Designing a minibinder against an AraC family transcriptional regulator

The target was a bacterial AraC family transcriptional regulator, possibly one domain of it: MNKQWTIDTIKEFVEKNSDSKLLTTEYHGFSQKLLLECECGNKFEKSFTKFKNKNQRKCEVCQPLKEAR

The starting binder was: HSQAARLAALAREMRRLERQLMRIMNQQLNIVTNIRAAGSGGAAKRMIRRVNRIYIRLSEAIDEKLDRVAARMRRIRAA

Co-folded model of the target and the binder:
Amino acid sequence: MNKQWTIDTIKEFVEKNSDSKLLTTEYHGFSQKLLLECECGNKFEKSFTKFKNKNQRKCEVCQPLKEAR
Amino acid sequence: HSQAARLAALAREMRRLERQLMRIMNQQLNIVTNIRAAGSGGAAKRMIRRVNRIYIRLSEAIDEKLDRVAARMRRIRAA
Repeated sequence: MNKQWTIDTIKEFVEKNSDSKLLTTEYHGFSQKLLLECECGNKFEKSFTKFKNKNQRKCEVCQPLKEAR
Repeated sequence: HSQAARLAALAREMRRLERQLMRIMNQQLNIVTNIRAAGSGGAAKRMIRRVNRIYIRLSEAIDEKLDRVAARMRRIRAA
């Protein structure tokens, strides 16, 4: 069987592997930034690859990036 | 040399990279899913970790290129 990343499987991954919620309802490609709601209530944007591979799973207040540029 | 031509070339490169990333991410998903369907023991977990390490490295390389192309487009649009 062929599995693909879809909005549904992305939502499942986000909500099972973080305290964030996925707000995006349509997925158009991996370059698209997802709209997410952090556990603290702030909304933030992150591509799925950054979320999954870089563990960038919280807003900038809760998880500031070390790069300031 | 025009701003529009430069942006169009960068947009084509972004689409090419996105297709590569989609293939890699979906391949990883399928391989891991198949390993999990075959077993849940320590050997399956070790194989999944190995597969993830390889595919994360491949996808991160493409993701970095996407970031650079996107940053260049932002600079051109801002100028």

All structures and outcomes here were computed, so better and worse refer to predictions rather than measured affinities.

The first mutant changed E to D at position 18, in the binder's first helix, where glutamate had touched and hydrogen bonded to target S31. Set against the starting design, its predicted binding was superior, and it became the baseline. Aspartate lay against target G29 and hydrogen bonded to the backbone of F30 and S31. Being one carbon shorter probably placed its carboxylate better for that loop's backbone.

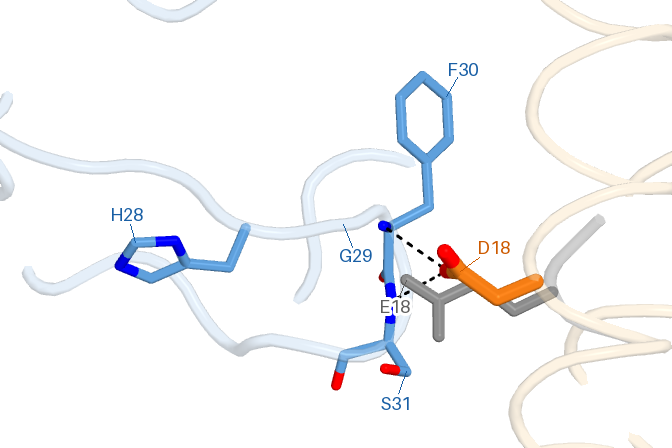
E18D near target H28, G29, F30 and S31, with the old side chain gray, the new one orange and target residues blue. These views use one predicted model apiece and draw its polar contacts as dashes; the discussion ignores those that don't recur across predictions.

Next came D to Y at position 18, replacing the aspartate that held the target's loop backbone. In silico, affinity declined, so D18 stayed. Tyrosine rested on target Q32 without those hydrogen bonds, and binder L21 and M25 lost contact with target F30. The ring was probably too large to sit close to the loop.

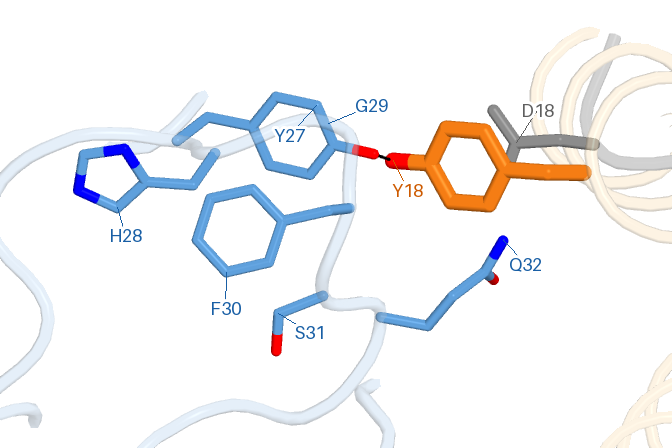
D18Y beside the target stretch from Y27 to Q32.

In the second helix, E to N at position 60 replaced a glutamate that leaned on target K54. The prediction: a better binder, and the mutation was kept. Asparagine touched and hydrogen bonded to target N53, while binder M25 and Q28 picked up target K52. A short, neutral amide seemed to suit this target helix, despite the nearby lysines.

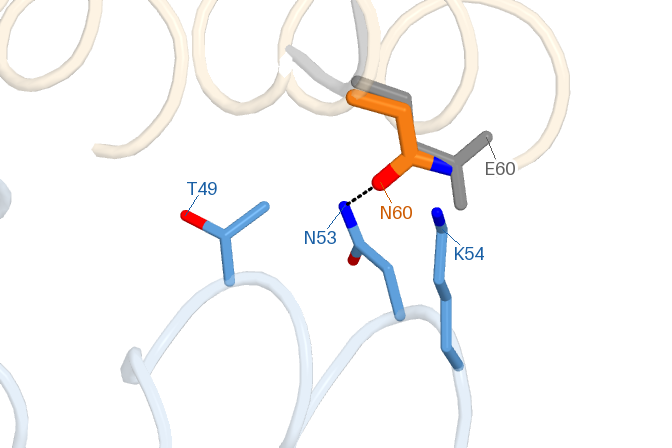
E60N with target T49, N53 and K54.

The next mutant paired L to Y at position 29 with I to L at position 56. The original leucine had lain along target K3, Q4 and W5, and the isoleucine against N53. Compared with the baseline, modelled binding was inferior. Both new residues kept the same partners, though binder N60 and L66 lost some packing. The contacts did not show which mutation was responsible.

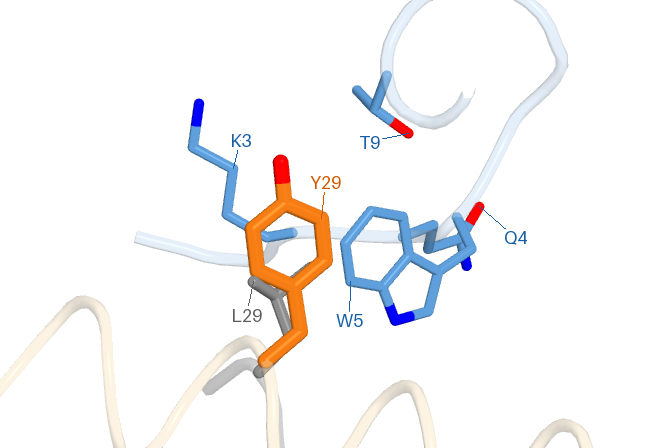
L29Y with target K3, Q4, W5 and T9.

L to F at position 21 came with E to K at position 64. Leucine had touched target F30, and glutamate had formed a salt bridge with target K54. Computed affinity fell far below the baseline. Phenylalanine reached target F30 and T49, while lysine found no steady partner. Charge repulsion from K54, crowding by the ring, or both could have been to blame.

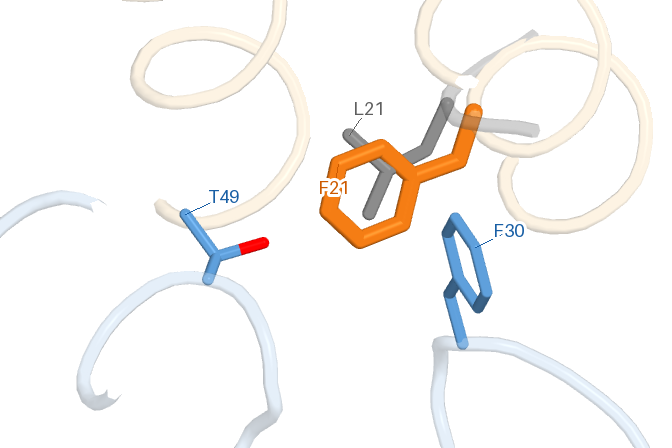
L21F with target F30 and T49.

N to V at position 26 replaced an asparagine that rested on target Q4 and hydrogen bonded to the W5 backbone. The result: essentially no change in predicted binding, and N26 stayed. Valine only grazed target K3, Q4 and W5. The hydrogen bond was apparently dispensable here, or offset by new packing from binder D18 and M25.

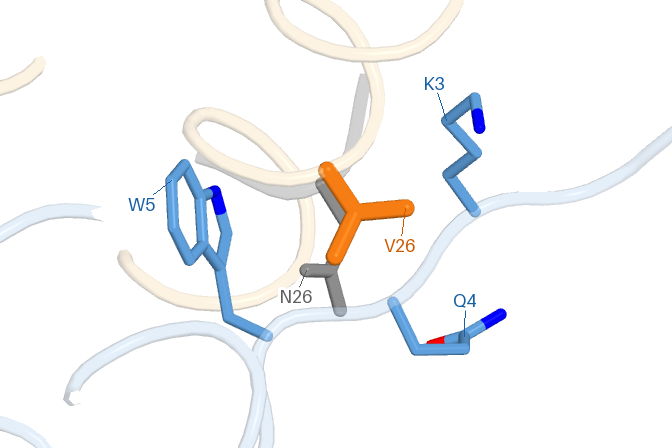
N26V with target K3, Q4 and W5.

M to Q at position 25 altered a residue that nestled against target F30, F48 and K52 and hydrogen bonded through its own backbone to W5. Against the baseline, predicted binding proved inferior. Glutamine kept F30 and hydrogen bonded to target T49 and K52, but lost F48 and W5. This aromatic patch likely preferred a greasy side chain to extra polar bonds.

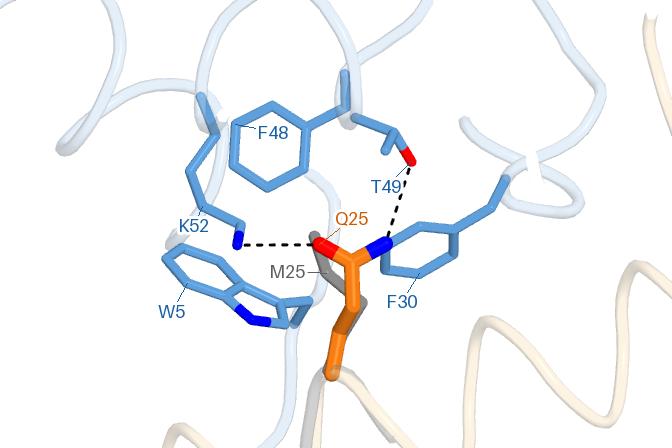
M25Q with target W5, F30, F48, T49 and K52.

M to A at position 25 was then combined with N to H at position 26, changing the residues on the aromatic patch and on target Q4 and W5. In silico, affinity dropped sharply. Alanine reached only target F30, whereas histidine kept the bond to the W5 backbone. Hydrogen bonds to target K52 and N53 also disappeared. Losing methionine's bulk was a plausible cause, though it was not tested separately.

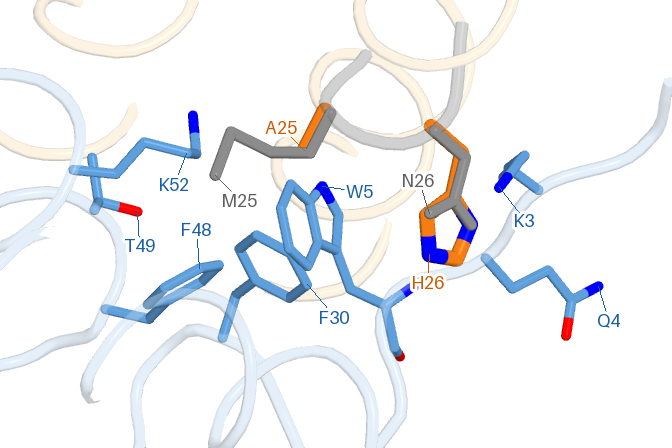
M25A and N26H with target K3, Q4, W5, F30, F48, T49 and K52.

N to Y at position 26 again replaced the asparagine on target Q4 and the W5 backbone. The prediction: a worse binder. Tyrosine kept only Q4, and binder M25 lost its hold on target W5 and F48. Since valine had been tolerated without asparagine's hydrogen bond, the likelier problem was a large ring disturbing its neighbors.

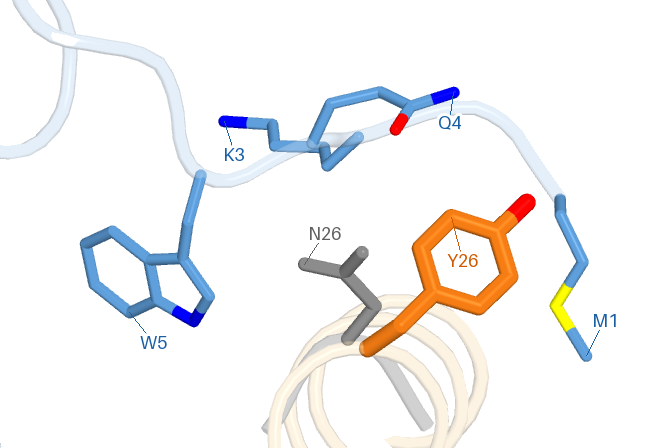
N26Y with target M1, K3, Q4 and W5.

L to G at position 21 and T to S at position 33 trimmed residues touching target F30 and K3, respectively. Set against the baseline, modelled binding was superior, and both were carried forward. Serine kept K3, and glycine hardly reached F30. Binder D18 gained contact with target F30, and binder M22 with target Y27 and G29, although contacts with target K52 and a hydrogen bond to W5 were lost. The helix may have settled closer to the loop, but neither mutation could be credited alone.

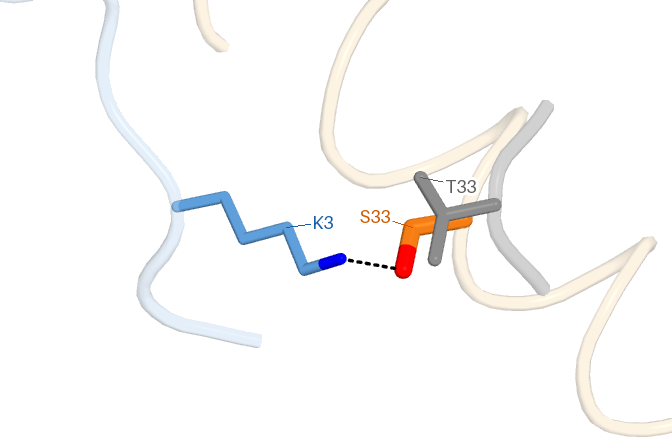
T33S with target K3.

I to V at position 62 shortened a second-helix residue lying against target F30. Computed affinity was on par with the baseline, which remained unchanged. Valine still reached F30, suggesting that isoleucine's extra carbon added little.

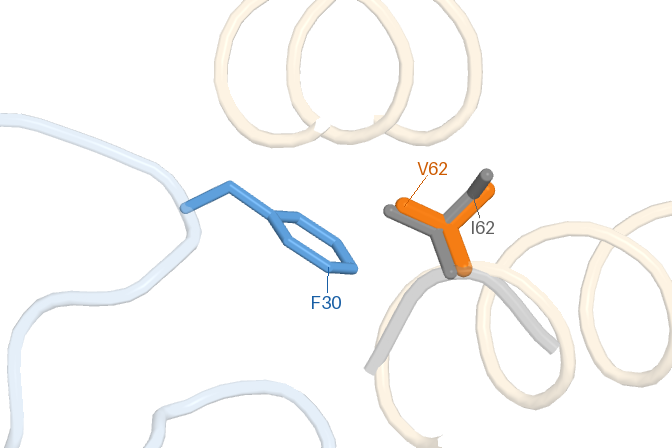
I62V with target F30.

The next mutant combined G to L at position 21, N to T at position 34 and I to N at position 56. The first two residues had only brushed target F30 and M1, respectively, while isoleucine sat on N53. The outcome: about the same predicted binding, and none was kept. Leucine regained F30, asparagine kept N53, and threonine had no steady partner. The loop contacts gained by binder D18 and M22 vanished while M25 recovered others, so leucine and glycine may have supported comparable arrangements.

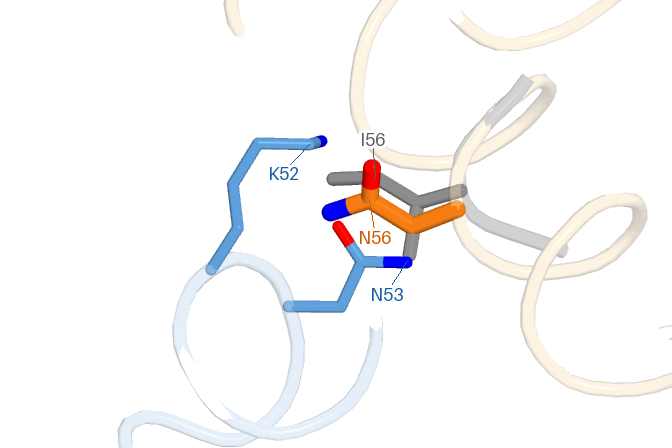
I56N with target K52 and N53.

Another combination was N to L at position 26, N to D at position 30 and D to W at position 63. The asparagines had hydrogen bonded to the target backbone, the first at W5 and the second at N2 and K3. Aspartate had touched target F30 and T49, hydrogen bonded to S47 and formed a salt bridge with K50. Predicted binding was far inferior to the baseline. Binder L26 and D30 made little or no contact, and tryptophan spread over target F30, S31, S47 and K50 without the salt bridge. Losing several polar anchors together probably explained the drop.

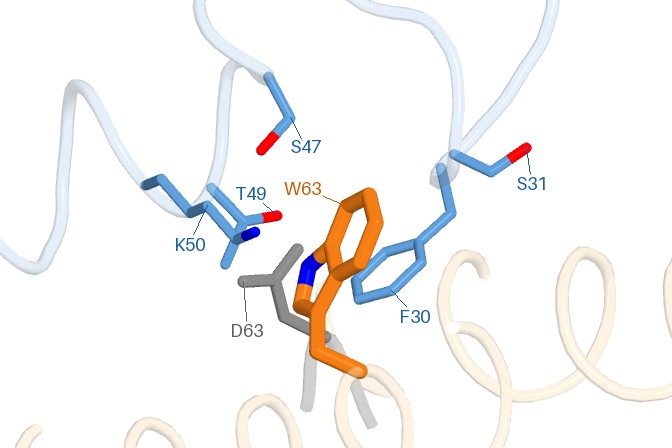
D63W with target F30, S31, S47, T49 and K50.

N to W at position 34 enlarged a residue that only skimmed target M1. In silico, affinity was level with the baseline, and N34 stayed. Tryptophan hardly engaged M1 either, so the position probably lay outside the working interface.

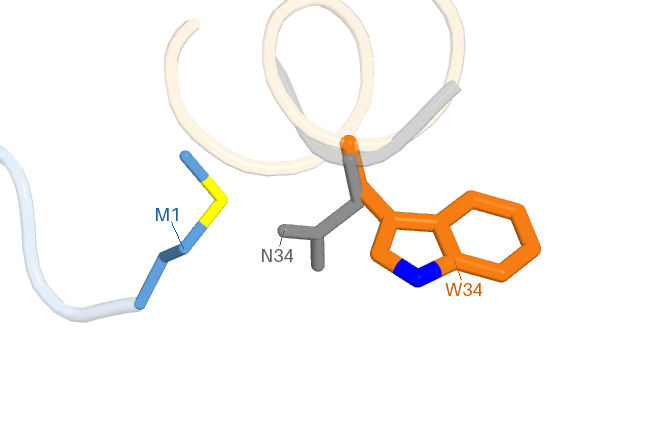
N34W with target M1.

D to Y at position 63, on its own, replaced the aspartate paired with target K50. The prediction: a much worse binder. Tyrosine touched target F30, S47 and T49 and hydrogen bonded to S47 and the F30 backbone. However, the salt bridge was gone, as were those from binder E64 to target K54 and binder D67 to target K50. A compact negative charge seemed to matter more here than anything a ring could add.

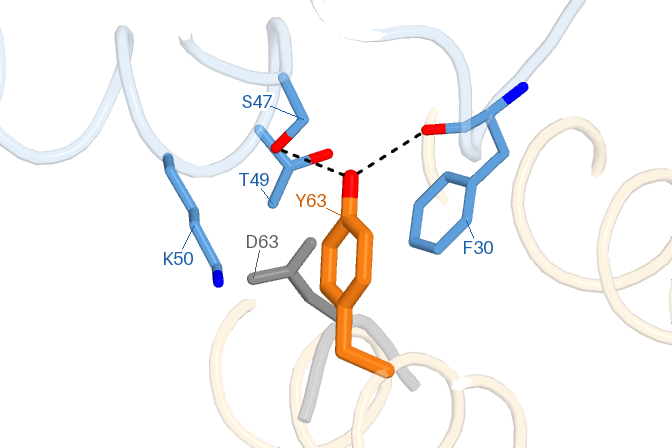
D63Y with target F30, S47, T49 and K50.

M to D at position 22 came with I to V at position 62 and L to V at position 66. Methionine had covered target Y27, G29 and F30, isoleucine F30, and leucine F30 and S31. Compared with the baseline, modelled binding was superior, and all three were kept. Aspartate hydrogen bonded to target Y27 and the F30 backbone, while both valines retained the old partners. Since I62V alone had been neutral, the new hydrogen bonds were an appealing explanation, but a contribution from the valines could not be excluded.

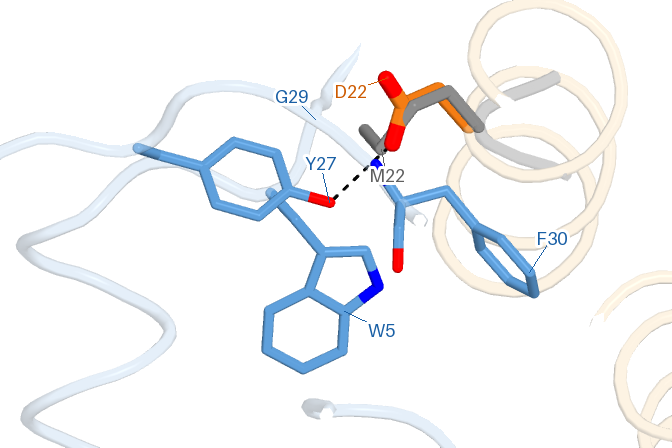
M22D with target W5, Y27, G29 and F30.

N to V at position 26 was paired with L to Y at position 29, changing two residues along the target's K3 to W5 segment. Computed affinity declined steeply. Tyrosine kept leucine's partners, but valine touched only Q4, and the hydrogen bonds from binder positions 25 and 26 to target W5 were lost. Valine had been tolerated in an earlier baseline, which pointed toward the tyrosine or the combination.

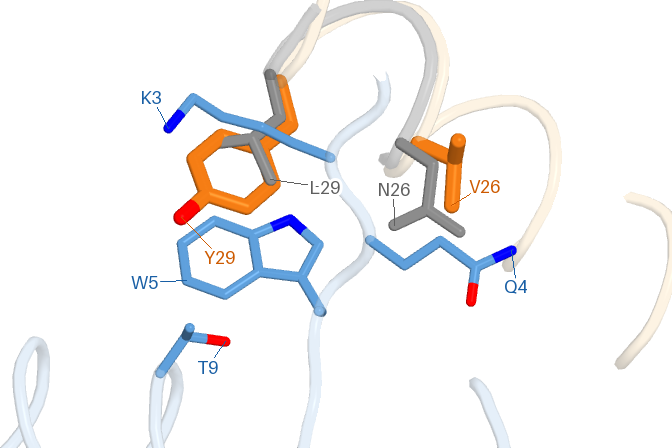
L29Y and N26V with target K3, Q4, W5 and T9.

D to H at position 18, G to F at position 21 and L to Y at position 29 were made together. Aspartate had bonded to target F30 and S31, glycine had scarcely met F30, and leucine had lined K3, Q4 and W5. The result: far weaker predicted binding. Histidine kept a bond to S31 but lost those to the backbone, phenylalanine touched F30, S31 and T49, and tyrosine kept the same partners. Binder D22 also lost target Y27 and G29, so added bulk may have pushed the helix off the loop.

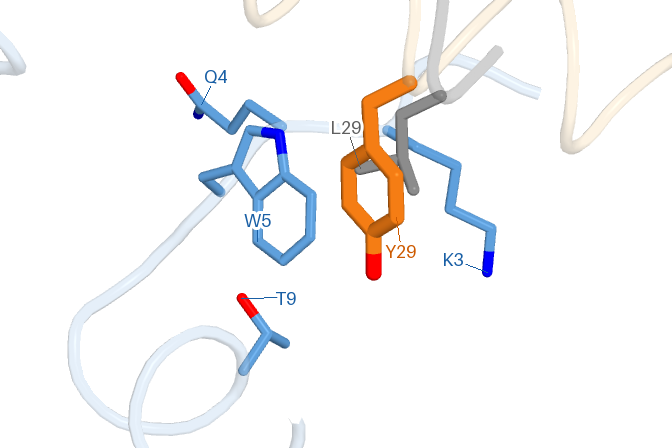
L29Y with target K3, Q4, W5 and T9.

D to S at position 18 replaced the aspartate bonded to target S31 and the loop backbone. Set against the baseline, predicted binding was indistinguishable, and D18 stayed. Serine still hydrogen bonded to the backbone of target F30 and S31, suggesting that short reach and hydrogen bonding mattered more than charge.

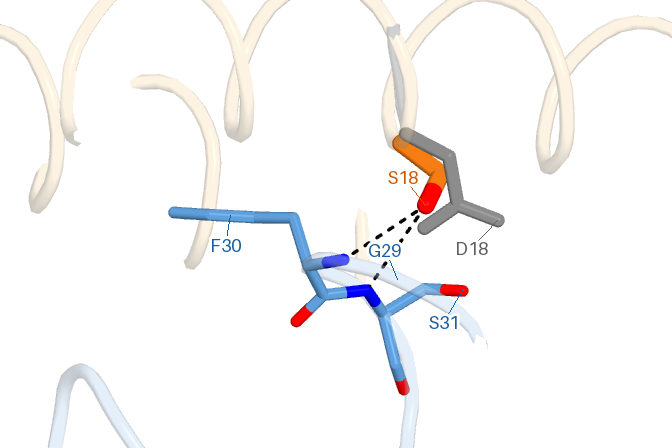
D18S with target G29, F30 and S31.

The best design carried E18D, L21G, M22D, T33S, E60N, I62V and L66V. Its interface was modelled with confidence, and it was predicted to bind far better than the start.

Its sequence was: HSQAARLAALAREMRRLDRQGDRIMNQQLNIVSNIRAAGSGGAAKRMIRRVNRIYIRLSNAVDEKVDRVAARMRRIRAA

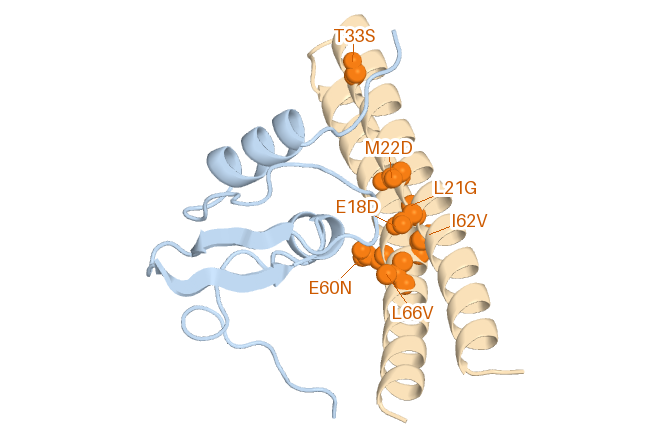
The final complex, with the target pale blue, the binder pale orange and side chains that differ from the start as orange spheres.

Along the target's Y27 to S31 loop, the predictions favored short polar side chains able to bond to backbone: aspartate or serine at binder position 18 and, less certainly, aspartate at 22. They favored methionine at 25 against target F30 and F48, with valines at 62 and 66 sufficient around F30. The target's K3 to W5 segment was held by binder N26, L29, N30 and S33. Along the target helix, the preferred residues were asparagine at 60 for target N53 and especially aspartate at 63, which shared target K50 with binder D67. Position 34 appeared to matter little.

The predictions disfavored tyrosine at binder positions 18, 26 and 63 and glutamine at 25. Phenylalanine at 21, tyrosine at 29 and tryptophan at 63 appeared only in combinations, but every one of those lost predicted affinity. Overall, the models favored compact side chains with well-placed polar groups around a hydrophobic center over large rings added within the interface.